# Nanobody edits against a Thiothrix ProQ/FINO family protein

The target was a ProQ/FINO family protein from Thiothrix, possibly a single domain of it.

Target sequence: MNGFNVWLNFQPLALGIDKDLFKLVNDEQFPGGSKKVVQKVLKMHTRHGRYLAALVQGGERYQLEGVINGVVSEPERLWAAEKIKARQ

Starting nanobody, numbered sequentially along the chain: QVQLVESGGGLVQPGGSLRLSCAASGFTTSPAILGWYRQAPGKQRELVARFNVLGLINYADSVKGRFTISGDNAKNTVYLQMNSLKPEDTAVYYCNARVAVRGGGLRLIDYWGQGTQVTVSS

This is the structural model for those sequences.
Amino acid sequence: MNGFNVWLNFQPLALGIDKDLFKLVNDEQFPGGSKKVVQKVLKMHTRHGRYLAALVQGGERYQLEGVINGVVSEPERLWAAEKIKARQ
Amino acid sequence: QVQLVESGGGLVQPGGSLRLSCAASGFTTSPAILGWYRQAPGKQRELVARFNVLGLINYADSVKGRFTISGDNAKNTVYLQMNSLKPEDTAVYYCNARVAVRGGGLRLIDYWGQGTQVTVSS
Repeated sequence: MNGFNVWLNFQPLALGIDKDLFKLVNDEQFPGGSKKVVQKVLKMHTRHGRYLAALVQGGERYQLEGVINGVVSEPERLWAAEKIKARQ
Repeated sequence: QVQLVESGGGLVQPGGSLRLSCAASGFTTSPAILGWYRQAPGKQRELVARFNVLGLINYADSVKGRFTISGDNAKNTVYLQMNSLKPEDTAVYYCNARVAVRGGGLRLIDYWGQGTQVTVSS
């Protein structure tokens, strides 16, 4: 298994995902697993074109293990649409 | 119960190749994040190659460029392709699974296979 399906498939992530990732990276104790690395990786992931497209579609938000927790808000959907437009 | 079954070990000459497999079963709803470790006689178990929680791959410096980890999520299987084998690669190779569970917070639980022997000798 290469990682979490919701992450690998760029599905909308639940609020608080940074705390979960932080906990898991800490538990793994792998080299370079700092708070700054988690924040940077999460920023890059959530700014990815596939993630932005998923936000534009809206719908459910997911915890890493696949449990539904929340929905994409209208302001987030509009923000994502603007980000995609600015990149064209 | 999570079960890990390693295969593909054996005796090989220096410069040779082997391909290890680890089939994982017994998962609940959360997928296991798989990796390979090894332990030579009289030494501590060390990371060889693994997928991490961020979806990245970590290799030990001693195997970079020679070993490749890959996975087949549909089969819950991870592979280790070992090329350009050296006598210092001789060890028992263990499959490891890290499974995320939620109980008050998200945490990882480690599962280990029984190991497969790799011997590199003239």

All structures and binding changes described here were predicted by computer, and none was measured experimentally.

## Trial 1: A32D and F51I

In the starting nanobody, the initial template, CDR1 Ala32 grazed target Met1 and CDR2 Phe51 rested against target Asn2. Replacing them with aspartate and isoleucine made predicted affinity far lower. The variant could not be placed reliably on the target. A poorly accommodated charge or the loss of the aromatic ring may have been responsible.

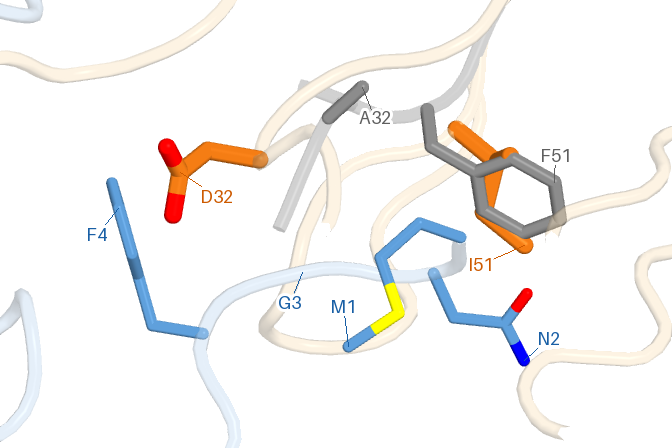
A32D and F51I are laid onto the earlier pose near target Met1, Asn2, Gly3 and Phe4, with old side chains gray, new ones orange and target residues blue. Dashes in these pictures mark polar contacts in a single prediction; the text follows the consensus of the predictions, so the two can differ.

## Trial 2: L106I

CDR3 Leu106, which contacted target Asp20, Leu24 and Leu64, was changed to isoleucine. Computed binding went up, and the variant became the template. Ile106 kept those partners and added packing and a backbone hydrogen bond with target Lys23. Moving the side-chain branch may have seated this hydrophobic residue better against the target helix in this design.

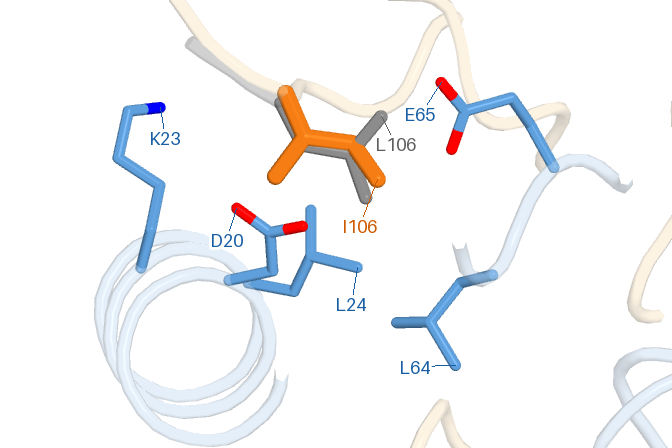
L106I is shown with target Asp20, Lys23, Leu24, Leu64 and Glu65.

## Trial 3: R102K

Lysine replaced CDR3 Arg102, which formed salt bridges with target Asp20 and Glu65 and a hydrogen bond with target Gln63. The edit was predicted to diminish binding and was dropped. Lys102 merely lay against target Glu65 and Val67, and binder Ile106 stopped packing against target Lys23. Charge alone seemed insufficient, probably because arginine's broad guanidinium group can engage several partners more readily than lysine's amine.

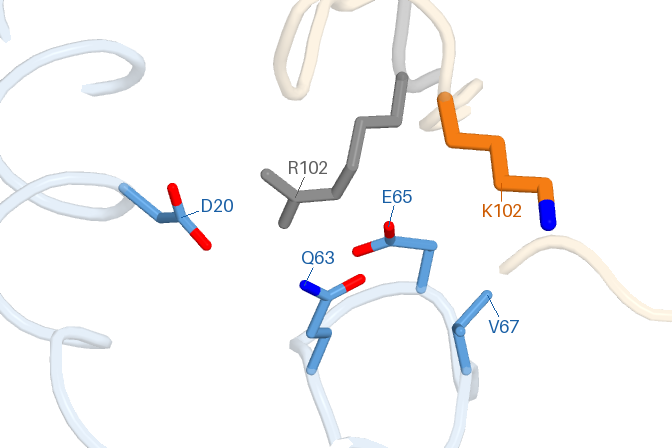
R102K is shown with target Asp20, Gln63, Glu65 and Val67.

## Trial 4: L34F and N52S

CDR1 Leu34 shared a main-chain hydrogen bond with target Met1, and CDR2 Asn52 touched target Phe30. With phenylalanine and serine in their places, predicted affinity was essentially unchanged, so the template stayed. Phe34 packed against Met1 without the hydrogen bond, while Ser52 still reached Phe30. Nearby gains, including binder Leu56 meeting Phe30, may have offset losses such as the contact between binder Val53 and target Val25.

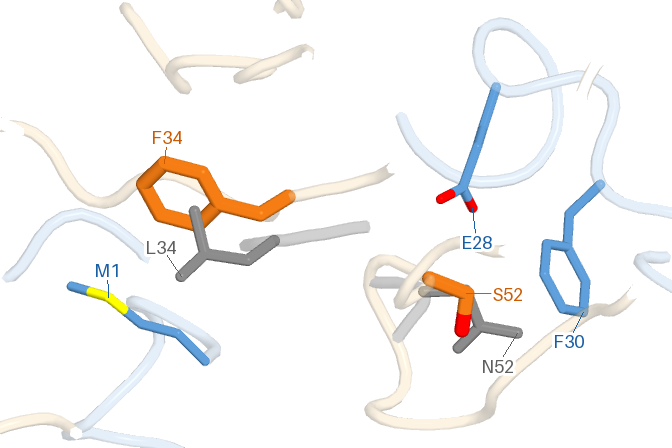
N52S and L34F are shown with target Met1, Glu28 and Phe30.

## Trial 5: I33V

This edit shortened CDR1 Ile33, which lay against target Gly3 and Phe4. Computed binding held level, and the edit was not kept. Val33 only brushed target Glu28, but binder Ala32 took over the contacts with Gly3 and Phe4, and binder Arg50 formed a salt bridge with Glu28. These rearrangements apparently compensated for the smaller side chain.

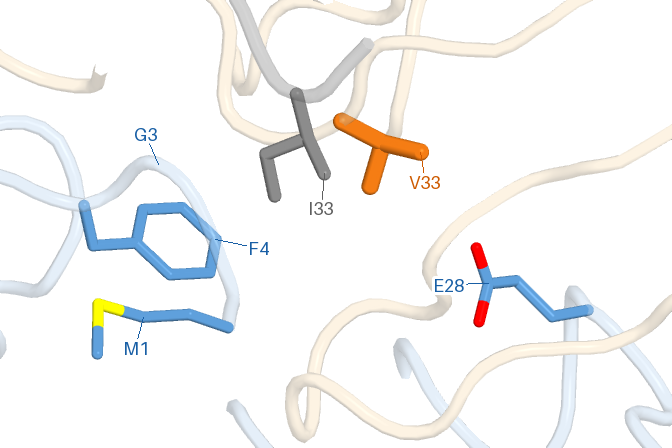
I33V is shown with target Met1, Gly3, Phe4 and Glu28.

## Trial 6: F51W

CDR2 Phe51, packed against target Asn2, was enlarged to tryptophan. The variant matched the template in silico and did not replace it. Trp51 retained the contact, although framework Asn73 lost its hydrogen bond to the Asn2 backbone. The position appeared to have room for a larger ring but no further surface for it to engage.

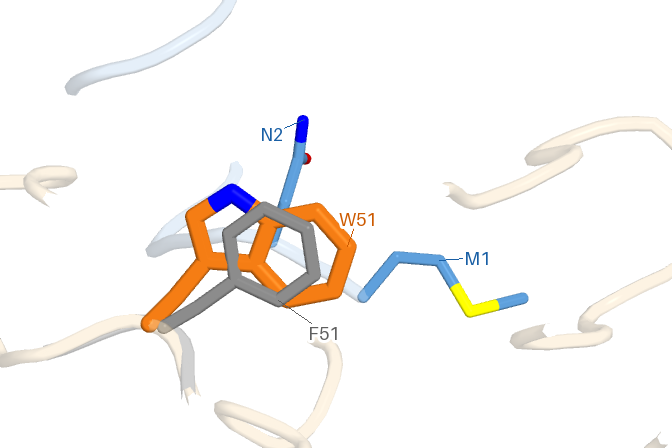
F51W is shown with target Met1 and Asn2.

## Trial 7: N52V and L54G

In CDR2, Asn52 touched target Phe30, and Leu54 reached target Val25 and Val41. When they became valine and glycine, the modelled interface deteriorated sharply, and both edits were discarded. No dependable binding arrangement emerged. Stripping the leucine side chain from a hydrophobic surface was a plausible cause, but a contribution from N52V could not be excluded.

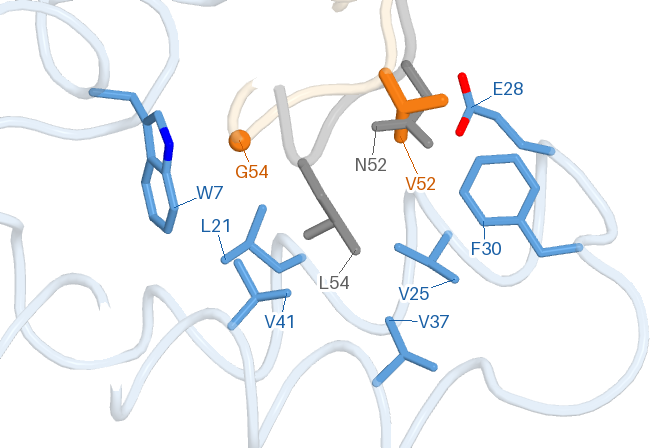
L54G and N52V are laid onto the earlier pose near target Trp7, Leu21, Val25, Glu28, Phe30, Val37 and Val41.

## Trial 8: P31Y

Tyrosine was substituted for CDR1 Pro31, which contacted target Met1, Phe4 and Asn5. Predicted affinity barely moved, and proline was retained. Tyr31 kept only the Asn5 contact, while framework Asn73 gained a hydrogen bond to the Met1 backbone and packing against target Leu8. Proline's rigid ring therefore seemed dispensable when neighboring residues could compensate.

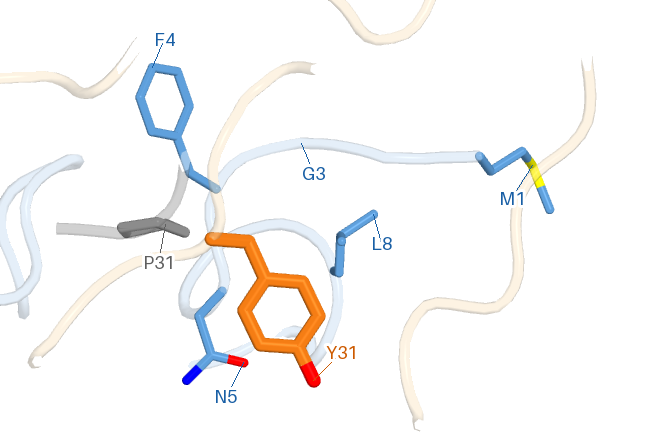
P31Y is shown with target Met1, Gly3, Phe4, Asn5 and Leu8.

## Trial 9: L34G and V53I

CDR1 Leu34, bonded through its backbone to target Met1, became glycine. CDR2 Val53, which sat against target Phe4, Leu24, Val25 and Glu28, became isoleucine. The pair was predicted to boost binding and joined L106I in the template.

Gly34 preserved the Met1 hydrogen bond, which required no side chain. Ile53 kept valine's partners and made a backbone hydrogen bond with Glu28. Binder Ala24 also met Met1, and binder Thr29 and Ser30 engaged target Glu65. Isoleucine may have filled the largely hydrophobic patch better, or glycine may have let CDR1 settle, but neither edit was tested alone.

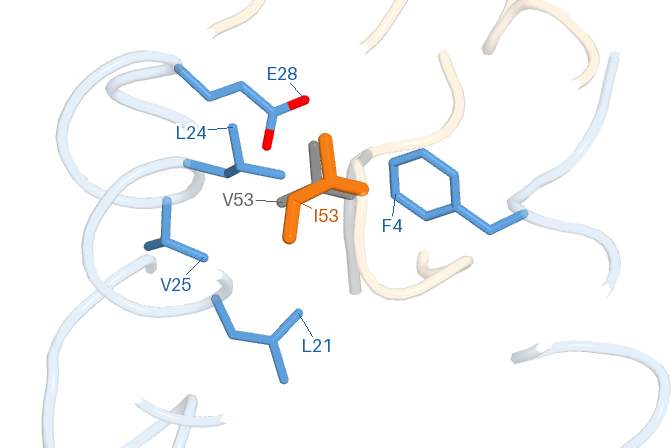
V53I is shown with target Phe4, Leu21, Leu24, Val25 and Glu28.

## Trial 10: P31L and F51I

CDR1 Pro31 now touched target Asn5, and CDR2 Phe51 still touched target Asn2. The variant carrying leucine and isoleucine at these positions underperformed in silico and was set aside. Neither new residue held a persistent contact, and the nanobody shifted. Binder Ile53 and Leu54 reached target Phe30, but binder Ala24 and Ala32 left target Met1. F51I had also appeared in trial 1, hinting at a preference for an aromatic ring, although it was never isolated.

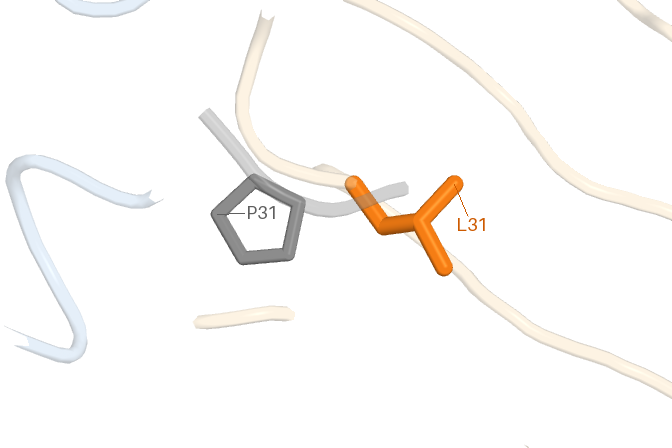
P31L is shown with the old binder laid onto the new pose and no target residue close enough to draw.

## Trial 11: I106T

CDR3 Ile106 contacted target Asp20, Lys23, Leu24 and Leu64, with a backbone hydrogen bond to Lys23. On its conversion to threonine, computed binding went down, and the template was unchanged. Thr106 lost the hydrogen bond and both leucines, and binder Arg102 lost its salt bridge with Asp20. Threonine is branched like isoleucine but smaller and polar, so hydrophobic bulk probably mattered, perhaps also for positioning Arg102.

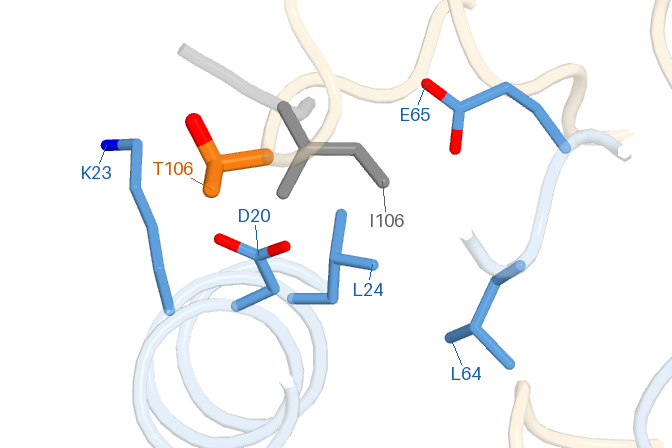
I106T is shown with target Asp20, Lys23, Leu24, Leu64 and Glu65.

## Trial 12: G34K and I106P

Lysine replaced CDR1 Gly34, the main-chain partner of target Met1, and proline replaced CDR3 Ile106 beside target Asp20, Lys23, Leu24 and Leu64. Predicted affinity was much lower, and neither edit was carried forward. Lys34 made no lasting contact, Pro106 kept only Asp20 and Leu24, and CDR1 lost its hold on target Glu65. Proline restricts the backbone and lacks an amide hydrogen, so it may have distorted CDR3, but the new charge could also have disturbed CDR1.

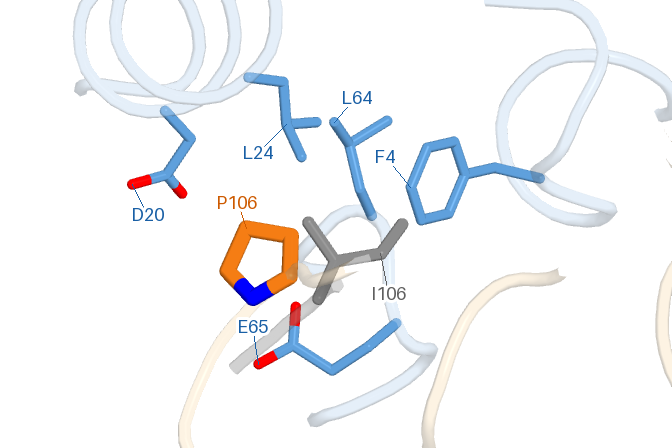
I106P is shown with target Phe4, Asp20, Leu24, Leu64 and Glu65, with the old binder laid onto the new pose.

## Trial 13: A97D and I106R

Charges were introduced at CDR3 Ala97, which scarcely reached target Met1, and at Ile106, which faced target Asp20, Lys23, Leu24 and Leu64. Together they were predicted to diminish binding severely, and the template stood. The complex had no trustworthy arrangement. Arginine may have suited the target leucines poorly despite the nearby Asp20, or aspartate may have disrupted the base of CDR3.

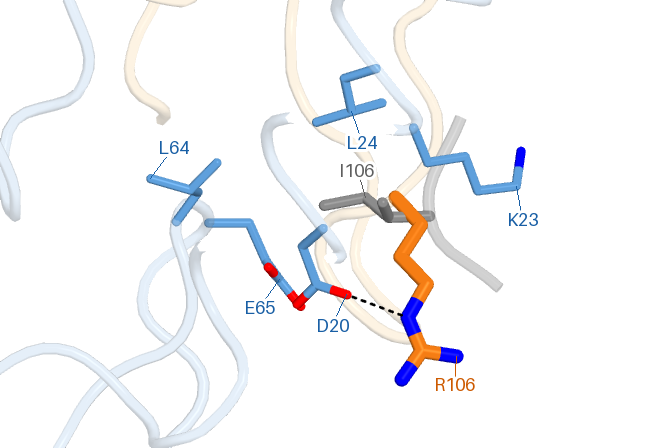
I106R is shown with target Asp20, Lys23, Leu24, Leu64 and Glu65.

## Trial 14: I53R

CDR2 Ile53, set against target Phe4, Leu24, Val25 and Glu28, was changed to arginine. Computed binding went down steeply, so isoleucine stayed. Arg53 formed no stable contact, even with the acidic Glu28, and binder Leu54 lost target Val25. This single edit suggested that the patch required a compact nonpolar residue and could not accommodate a long, charged one.

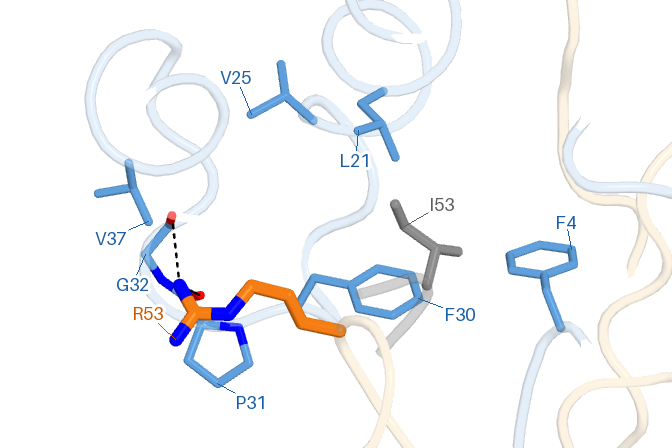
I53R is shown with target Phe4, Leu21, Val25, Phe30, Pro31, Gly32 and Val37.

## Trial 15: G34M and I106L

CDR1 Gly34, hydrogen-bonded to target Met1, became methionine, while CDR3 Ile106, against target Asp20, Lys23, Leu24 and Leu64, reverted to leucine. The modelled interface was about as good as before, and the template was kept. The nanobody moved, leaving Met34 only marginally in touch with Met1. Leu106 retained the Lys23 hydrogen bond, showing that it was not unique to isoleucine. New contacts from binder Leu54 to target Trp7 and Phe30 may have balanced those lost between CDR1 and target Glu65.

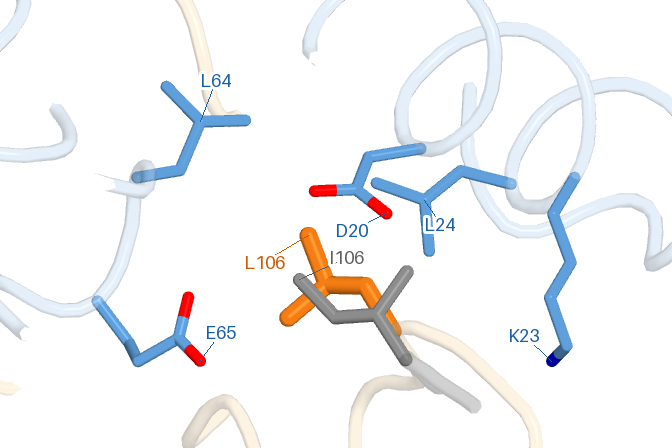
I106L is shown with target Asp20, Lys23, Leu24, Leu64 and Glu65.

## Trial 16: G104R and I106L

In CDR3, arginine replaced Gly104, which had no regular target partner, and leucine replaced Ile106 at target Asp20, Lys23, Leu24 and Leu64. This variant outperformed the template in silico and succeeded it.

Arg104 also lacked a consistent contact, while Leu106 packed against Asp20 and Leu64 and kept the Lys23 hydrogen bond. Binder Ile53 and Leu54 exchanged target Val25 for Phe30, and Leu54 also reached target Trp7. Contacts at the edited positions did not explain the gain. Arginine might have restrained CDR3 or favored the nearby acidic surface, but its effect was not isolated.

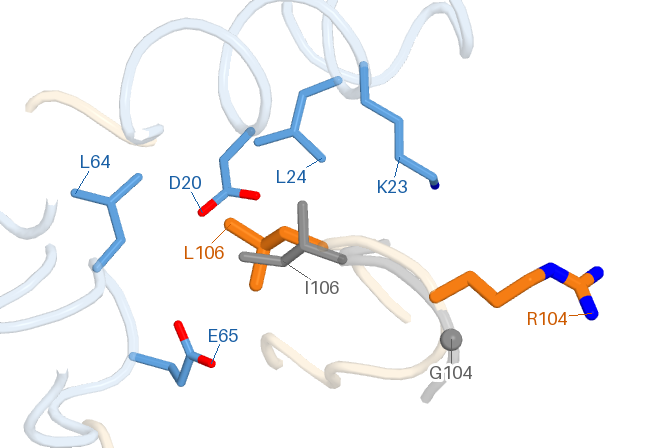
I106L and G104R are shown with target Asp20, Lys23, Leu24, Leu64 and Glu65.

## Final design and target preferences

The trial 16 variant was the best overall, with a confidently modelled interface and far higher predicted affinity than the starting nanobody. It carried L34G, V53I and G104R, with position 106 back at leucine.

Final sequence: QVQLVESGGGLVQPGGSLRLSCAASGFTTSPAIGGWYRQAPGKQRELVARFNILGLINYADSVKGRFTISGDNAKNTVYLQMNSLKPEDTAVYYCNARVAVRGRGLRLIDYWGQGTQVTVSS

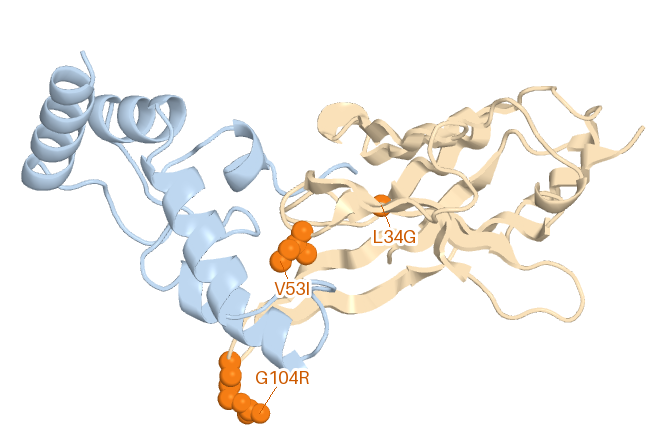
The final complex is shown with the target pale blue, the binder pale orange and side chains that differ from the start as orange spheres.

In CDR2, the predictions favored aliphatic residues at 53 and 54, where isoleucine and leucine together covered target Phe4, Trp7, Phe30 and Val41. In CDR3, they favored arginine at 102 for target Asp20, Gln63 and Glu65, and leucine or isoleucine at 106 beside target Asp20, Lys23 and Leu64. Arg104 accompanied a predicted gain but had no demonstrated role.

The target's N-terminal residues were held by CDR1, an aromatic residue at binder position 51 and framework residues including Asn73. This region tolerated several substitutions, and the main-chain bond from binder position 34 to target Met1 needed only glycine.

The predictions argued most directly against arginine at binder position 53, lysine at 102 and threonine at 106. Charges at 32, 34, 97 or 106, proline at 106, glycine at 54, valine at 52, leucine at 31 and isoleucine at 51 were also disfavored, but only as parts of paired edits.